Variants of a minibinder against the probable phosphatase TTE1963

The target was the probable phosphatase TTE1963 from Caldanaerobacter subterraneus subsp. tengcongensis.

Target sequence: MKGRMKLRLVLDTHTHTIASGHAFSTIIENAREAFRKGLQLICITDHGPEMPGGPHIYYFGNLKVIPEKIEGVEILKGVEANIMDEEGRIDLPERILKKLDIVIASLHDECFEPSEDVERNTKALINAIKNPYVDIIGHPGNPIYPIDIERVLEAAKEYGKFIEINNSSFVTSRRGSEKICPIIAGKAKEMGVRVAVGSDAHICFDVGRFDEAIRLLEDINMPEELVLNTSVDKVKQYLQEKRKRIGGGQNSWN

Starting binder sequence: GRAEQIRQIQELLRKLAAAYPRNEAAYARYRYQLAHGSEAQRKKAEEEFERALRAVLYLLVKLMQKTEKWGFVRLNARLNKLMAKVNRDFPY

Backbone model:
């Protein structure tokens, strides 16, 4: 694969710590690995409280004690929130969400019963996209949640939200996603929908592990401007736009 | 119990048996339209194939999860082989 250096990802939008209950590294260990791999920024996005073994809401309320940088790596405070119903409700209240920098909203079978009902699953994602605090729709290619891909992407474009390209969906998680994720990414390219790459690391060694996601995006020739991860400035610009839409100068907007 | 588990697996297998030939037919139409169709015809056939493939994948993954959870070892192995076959036979 000589000469295939089109995408350089400098940040990871999706990492877990021991706070998630089934991940095994600290925030500091994640930051150290990020630095070792040349990343400039990571988001700490543990599962929301409705995930079995997930952290209490107090964890999210106190993320402000984490410095803006650890070991030379910028830290954004976030959550992988669980979508709880077809109305797109997520498992943190607004008062906590407004303190966070970045919010991923995901379907997990522990919190949202799998079903072949395309309309129900599609509504859940579209309604989560409409939530002004939600930034990224997590790993949407899981076959146990069939969706109307174009309707979800239309909503993501309309509301200025990212669709995640999740690396672990190709390796260890959500069997069958490896067939669906390329379809979603291709349609996102066609429709001009922005994407965010996450490792979904549950152990620090996987922070910044993007090889399958990069292969996919390069194989379809995804325009660099649609990929959030290629510069920290893109994230900062997005967060400024988010703050304007919500109309607040909140701490989570650092 | 075991009897309820078997009923659920049998119902999913029945649905898969119906969905699989629909996927085969949708794929054949998609290939035909790629070679002979207008842009609109190709797009419509692509969408139909995507839906048919997605239905097969849903059923197959649900079956693999349940057979693993409930210990239907030989059936789970056959389902894993079928997943590999689907990945080979129906490129998108």
């Amino acid at each position: 694969m000589k000469g295939r250096m089109k995408l350089r990802l400098v940040l990871d939008t999706h990492t877990h710590t021991i706070a998630s209950g089934h991940a095994f590294s600290t925030i500091i260990e994640n930051a150290r690995e990020a630095f070792r791999k040349g990343l400039q920024l990571i988001c700490i996005t543990d599962h929301g409280p409705e995930m079995p073994g997930g952290p209490h809401i107090y964890y999210f309320g106190n993320l402000k004690v984490i410095p803006e940088k650890i070991e030379g790596v910028e830290i954004l405070k976030g959550v992988e929130a669980n979508i709880m119903d077809e109305e797109g409700r997520i498992d943190l209240p607004e008062r906590i969400l407004k303190k966070l920098d970045i919010v991923i909203a995901s379907l997990h079978d522990e919190c949202f019963e799998p079903s072949e009902d395309v309309e129900r699953n599609t509504k859940a994602l579209i309604n989560a996209i409409k939530n002004p605090y939600v930034d990224i729709i997590g790993h949407p290619g899981n076959p146990i949640y069939p969706i109307d891909i174009e309707r979800v992407l239309e909503a993501a474009k309309e509301y200025g939200k990212f669709i995640e390209i999740n690396n672990s969906s190709f390796v260890t998680s959500r069997r069958g996603s490896e067939k669906i994720c390329p379809i979603i990414a291709g349609k996102a390219k066609e429709m001009g929908v922005r994407v965010a790459v996450g490792s979904d690391a549950h152990i620090c060694f996987d922070v910044g592990r993007f090889d399958e996601a990069i292969r996919l995006l390069e194989d379809i020739n995804m325009p660099e401007e649609l990929v959030l991860n290629t510069s920290v400035d893109k994230v900062k610009q997005y967060l400024q736009e988010k703050r304007k839409r919500i109309g607040g100068g909140q701490n989570s907007w650092n | 119990g075991r009897a309820e588990q078997i009923r659920q697996i049998q119902e999913l297998l029945r649905k898969l048996a119906a969905a699989y030939p629909r996927n085969e037919a949708a794929y054949a139409r998609y290939r035909y339209q790629l070679a002979h169709g207008s842009e609109a015809q190709r797009k419509k056939a692509e969408e139909e194939f995507e839906r048919a493939l997605r239905a097969v994948l849903y059923l197959l993954v649900k079956l693999m999860q349940k057979t693993e959870k409930w210990g239907f070892v030989r059936l789970n192995a056959r389902l894993n082989k079928l997943m590999a076959k689907v990945n080979r036979d129906f490129p998108y």

All structures and binding effects were computed rather than measured, and may be mistaken.

Step 1 changed the binder from Y to L at position 58 and from P to Q at position 91. Y58, in helix 2, had rested against target S115, E116, I144 and P146 and hydrogen-bonded to the E116 backbone, while P91, in the terminal loop, had grazed target K179. The variant ranked far lower than the starting design, which remained the incumbent. It could not be placed reliably on the target. Leucine lacks tyrosine's broad ring and hydroxyl, a plausible cause, although the changes were not separated.

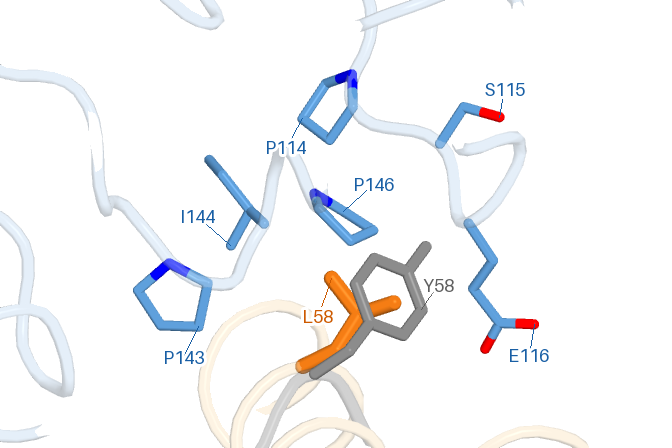
Y to L at position 58, with the old side chain in gray, the new in orange, and target residues including E116, I144 and P146 in blue. In every panel, a dashed line is a polar contact in that particular model; some don't hold up in repeat predictions, and the text doesn't count them.

Step 2 combined E to I at position 50 with L to F at position 57, both in helix 2. E50 had touched target I183 and formed a salt bridge with K187; L57 had nestled among target P143, K179 and I180. The pair was predicted to be very harmful. No dependable complex emerged, perhaps because the rigid ring fitted poorly in leucine's place, though the lost salt bridge may have contributed.

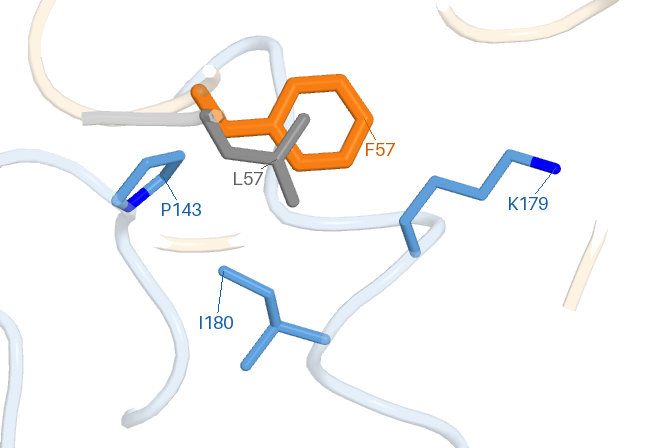
L to F at position 57, with target P143, K179 and I180.

Step 3 altered the terminal loop, with F to S at position 90 and P to D at position 91. F90 had made a backbone hydrogen bond to target K179, which P91 only brushed. The variant ranked about level with the incumbent and was not kept. S90 scarcely reached K179, while D91 formed a salt bridge with it. Either the effects offset each other or these positions contributed little.

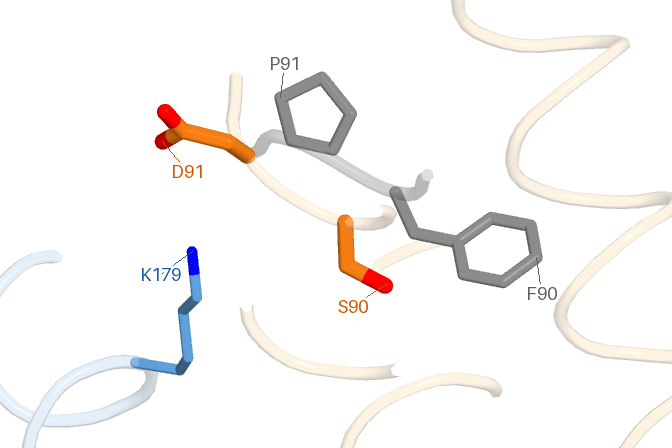
F to S at position 90 and P to D at position 91, beside target K179.

Step 4 changed L to Q at position 57, where leucine had contacted target P143, K179 and I180. This was expected to hurt greatly. The binding arrangement became uncertain, probably because a polar amide was poorly suited to the hydrocarbon surfaces of proline, isoleucine and the lysine stem.

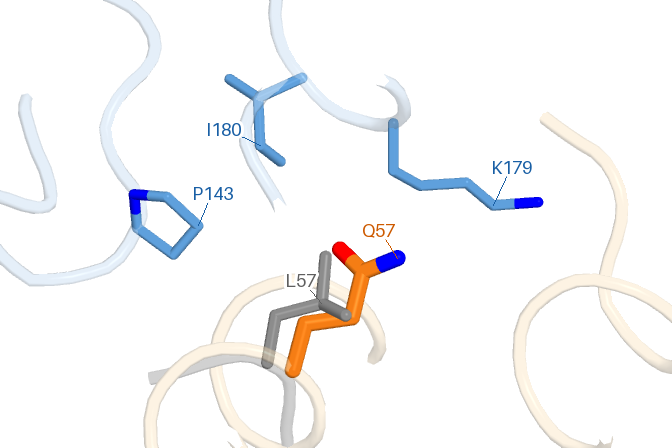
L to Q at position 57, overlaid on the incumbent's pose, with target P143, K179 and I180.

Step 5 changed F to D at position 90, the site of the backbone hydrogen bond to target K179. The change was predicted to be harmless but no improvement, so the incumbent stayed. D90 lay against K179, and binder K62 gained contact with target I144. As in step 3, the aromatic ring appeared dispensable.

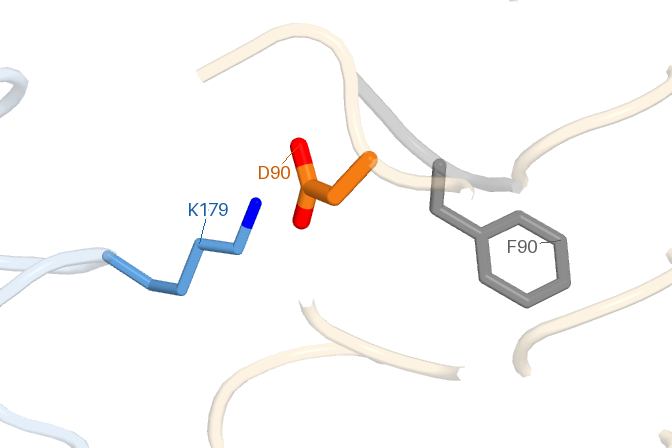
F to D at position 90, beside target K179.

Step 6 moved to helix 1, changing K to A at position 15. The lysine had formed a salt bridge with target E116. The result was expected to be a weaker binder. Its contacts could not be assigned with confidence, but alanine cannot pair with glutamate, which suggested that the bridge was useful.

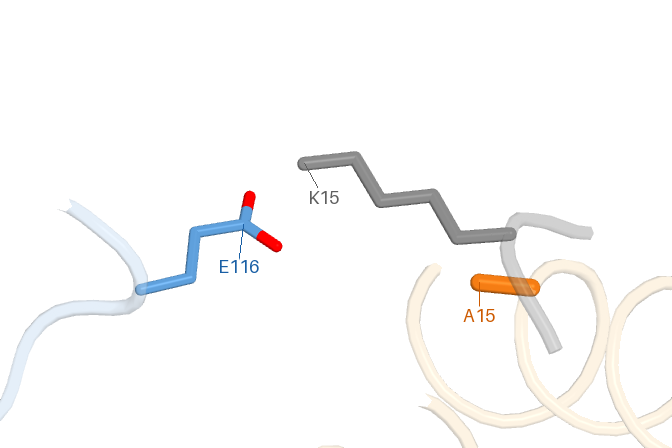
K to A at position 15, with target E116.

In step 7, L to M at position 57 replaced the side chain lying against target P143, K179 and I180. The variant ranked lower, though by less than the glutamine variant had. Its placement was also uncertain. Methionine preserved the hydrophobic character but perhaps not the fit of leucine's compact, branched shape.

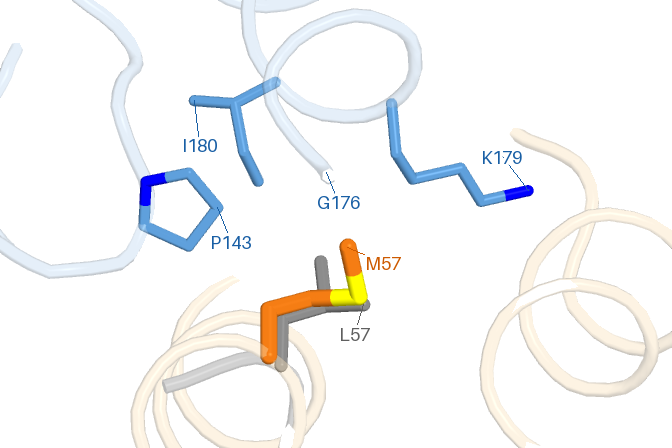
L to M at position 57, with target P143, G176, K179 and I180.

Step 8 paired Y to L at position 58 with Y to V at position 92. Y58 had covered target S115, E116, I144 and P146, and the terminal Y92 had leaned on target I183. Together the changes were expected to hurt severely. No reliable pose was found. The leucine shared with step 1 was the likelier cause, although it was never tested alone.

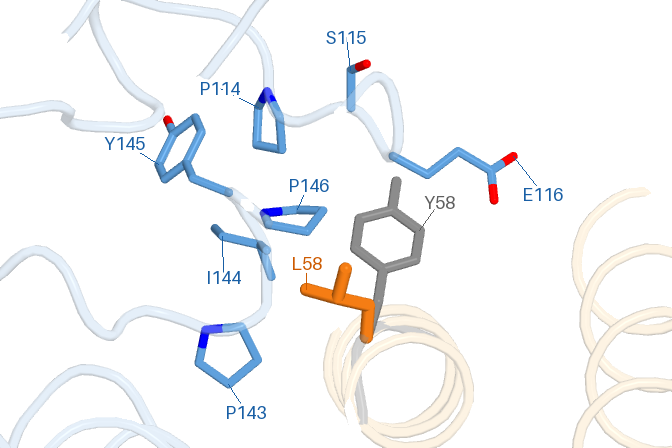
Y to L at position 58, overlaid on the incumbent's pose, with target residues including E116, I144 and P146.

Step 9 made E to V at position 50 and Y to A at position 58. E50 had engaged target I183 and K187, while Y58 had spanned the target loops carrying E116 and I144. This design ranked far below the incumbent. It had no well-defined bound position, possibly because alanine left most of the tyrosine's space empty; the step did not isolate the valine's effect.

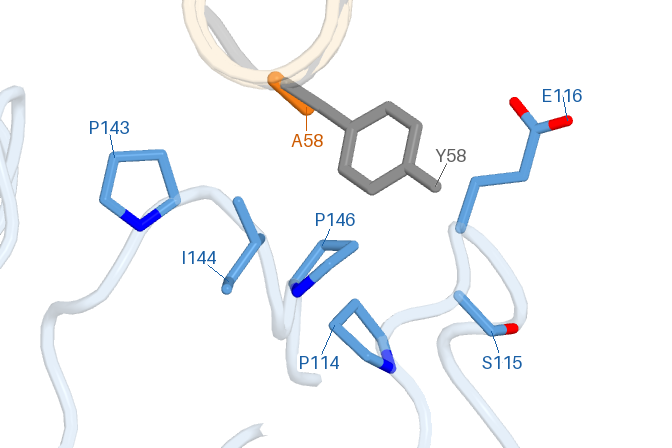
Y to A at position 58, overlaid on the incumbent's pose, with target residues including E116, I144 and P146.

Step 10 changed K to D at position 43 in helix 2, where lysine had formed a salt bridge with target E150. A much weaker binder was expected. The complex could not be modelled confidently. The charge reversal probably turned attraction into repulsion, in a region where binder E47 already lay near E150.

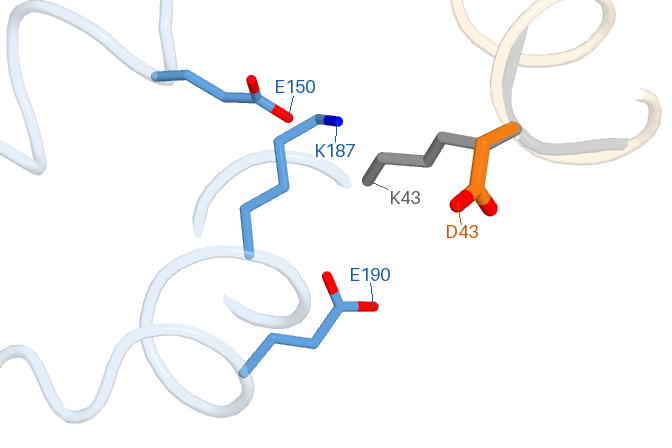
K to D at position 43, overlaid on the incumbent's pose, with target E150, K187 and E190.

Step 11 changed only Y to I at position 58, replacing the ring that had met target S115, E116, I144 and P146. This was predicted to be highly harmful. No trustworthy contacts were obtained, but hydrophobicity alone was apparently insufficient here.

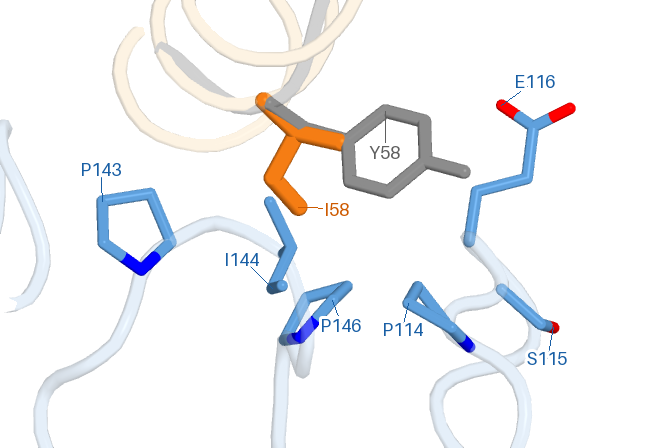
Y to I at position 58, overlaid on the incumbent's pose, with target residues including S115, E116, I144 and P146.

Step 12 tried Y to R at position 58, where tyrosine had touched those same target loops and bonded to the E116 backbone. It ranked far lower. The pose was again unresolved. Length and a positive charge near target E116 seemed to be no substitute for the tyrosine ring.

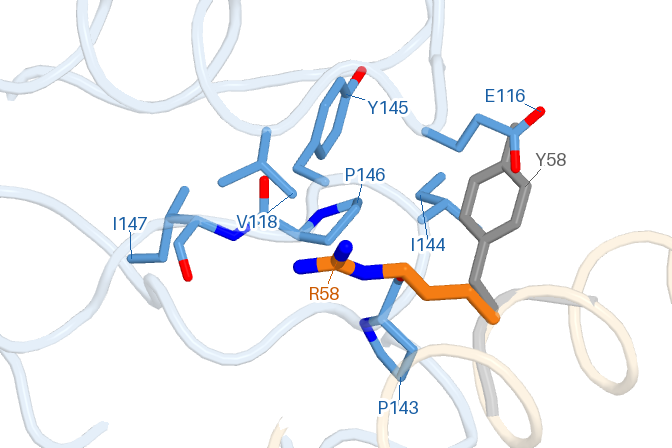
Y to R at position 58, overlaid on the incumbent's pose, with target residues including E116, V118, I144 and P146.

Step 13 changed K to R at position 62 in helix 2. The lysine had only skimmed target P114 and I144. The variant was expected to be a much stronger binder and became the incumbent. R62 settled against both residues. Since the charge was unchanged, the gain probably came from arginine's longer reach and broad, flat end group.

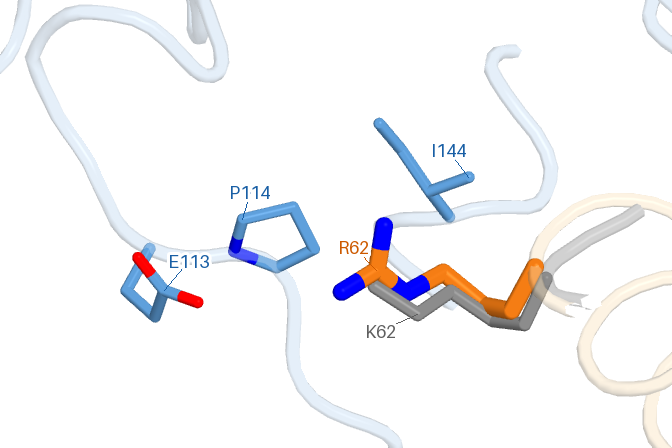
K to R at position 62, with target E113, P114 and I144.

Step 14 changed R to Q at position 54, also in helix 2. In the new incumbent, R54 had lain against target I149 and I180. The change was expected to help greatly and was carried forward. Q54 touched target P146 and hydrogen-bonded to the I147 backbone, as R54 had in the starting design. Elsewhere, binder E46 gained a salt bridge with target K187, and binder E50 and R51 reached target I149 and V118, respectively, while binder Y58 lost its hydrogen bond to the target E116 backbone. A shorter, neutral side chain may have satisfied the target backbone without holding a charge among isoleucines.

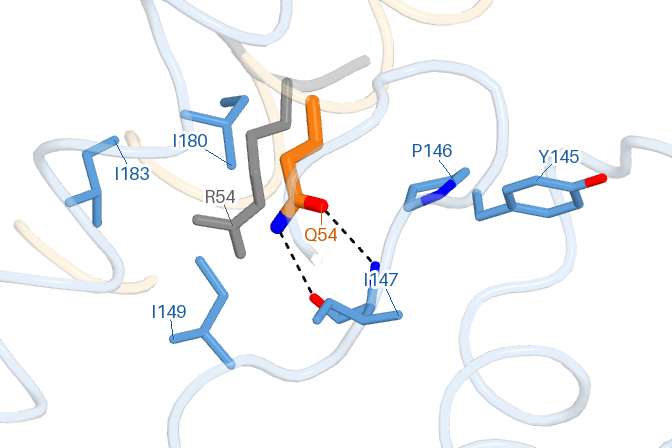
R to Q at position 54, with target residues including P146, I147, I149 and I180.

Step 15 combined E to V at position 50 with L to F at position 59 in the same helix. E50 had contacted target I149 and I183 and paired with K187, whereas L59 had hardly reached target E116. The variant ranked higher and became the incumbent. V50 retained the I183 contact, and F59 rested on E116. Binder Y58 traded target P143 for P114, and binder E46 came near the like-charged target E150. Valine may have suited the nonpolar I183 while phenylalanine added contact area, but neither could be credited alone. The result also pointed to alanine as the main problem in step 9.

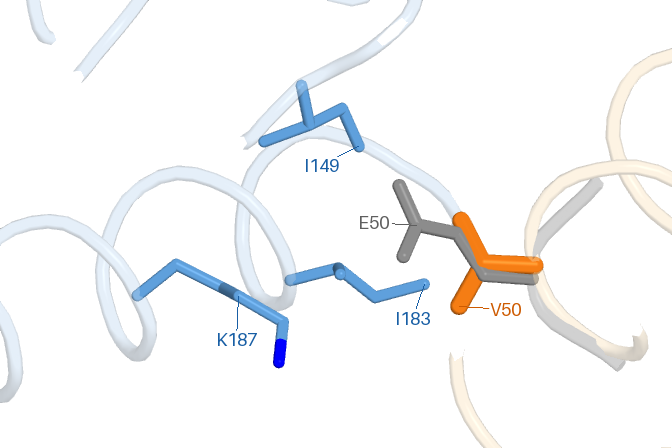
E to V at position 50, with target I149, I183 and K187.

Step 16 made K to R at position 43 and E to R at position 47, both in helix 2. K43 had paired with target E150, and E47 had sat close to that same negative charge. The changes were predicted to be harmless, without benefit, and were not kept. R47 formed a salt bridge with E150, while R43 paired with target E190 but approached the positive K187. Relieving one repulsion may simply have introduced another.

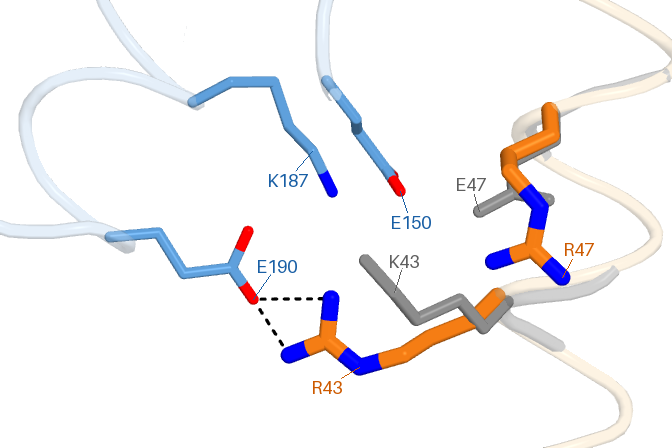
K to R at position 43 and E to R at position 47, with target E150, K187 and E190.

The best design overall came from step 15. It carried V50, Q54, F59 and R62, ranked far higher than the start, and had a confidently predicted interface.

Final binder sequence: GRAEQIRQIQELLRKLAAAYPRNEAAYARYRYQLAHGSEAQRKKAEEEFVRALQAVLYFLVRLMQKTEKWGFVRLNARLNKLMAKVNRDFPY

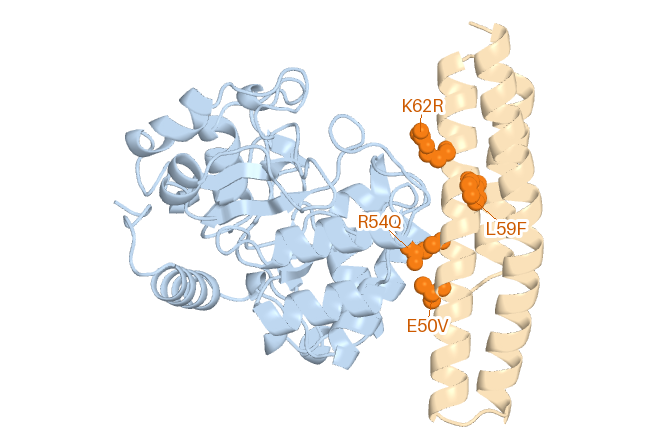
The final complex, with the target in pale blue, the binder in pale orange, and side chains differing from the start as orange spheres.

The predictions favored an interface carried by binder helix 2, with tyrosine at position 58 spanning the target loops around E116 and I144, and leucine at 57 against target P143, K179 and I180. They preferred arginine at 62 over target P114 and I144, and neutral glutamine at 54 beside the target I147 backbone. Valine at 50 and phenylalanine at 59 were favored as a pair, and lysines at 15 and 43 suited target E116 and E150. Binder positions 90 and 91 tolerated small polar or acidic residues. The predictions argued against aliphatic or basic replacements at 58, polar or differently shaped side chains at 57, removing the charge at 15, and placing an acid at 43.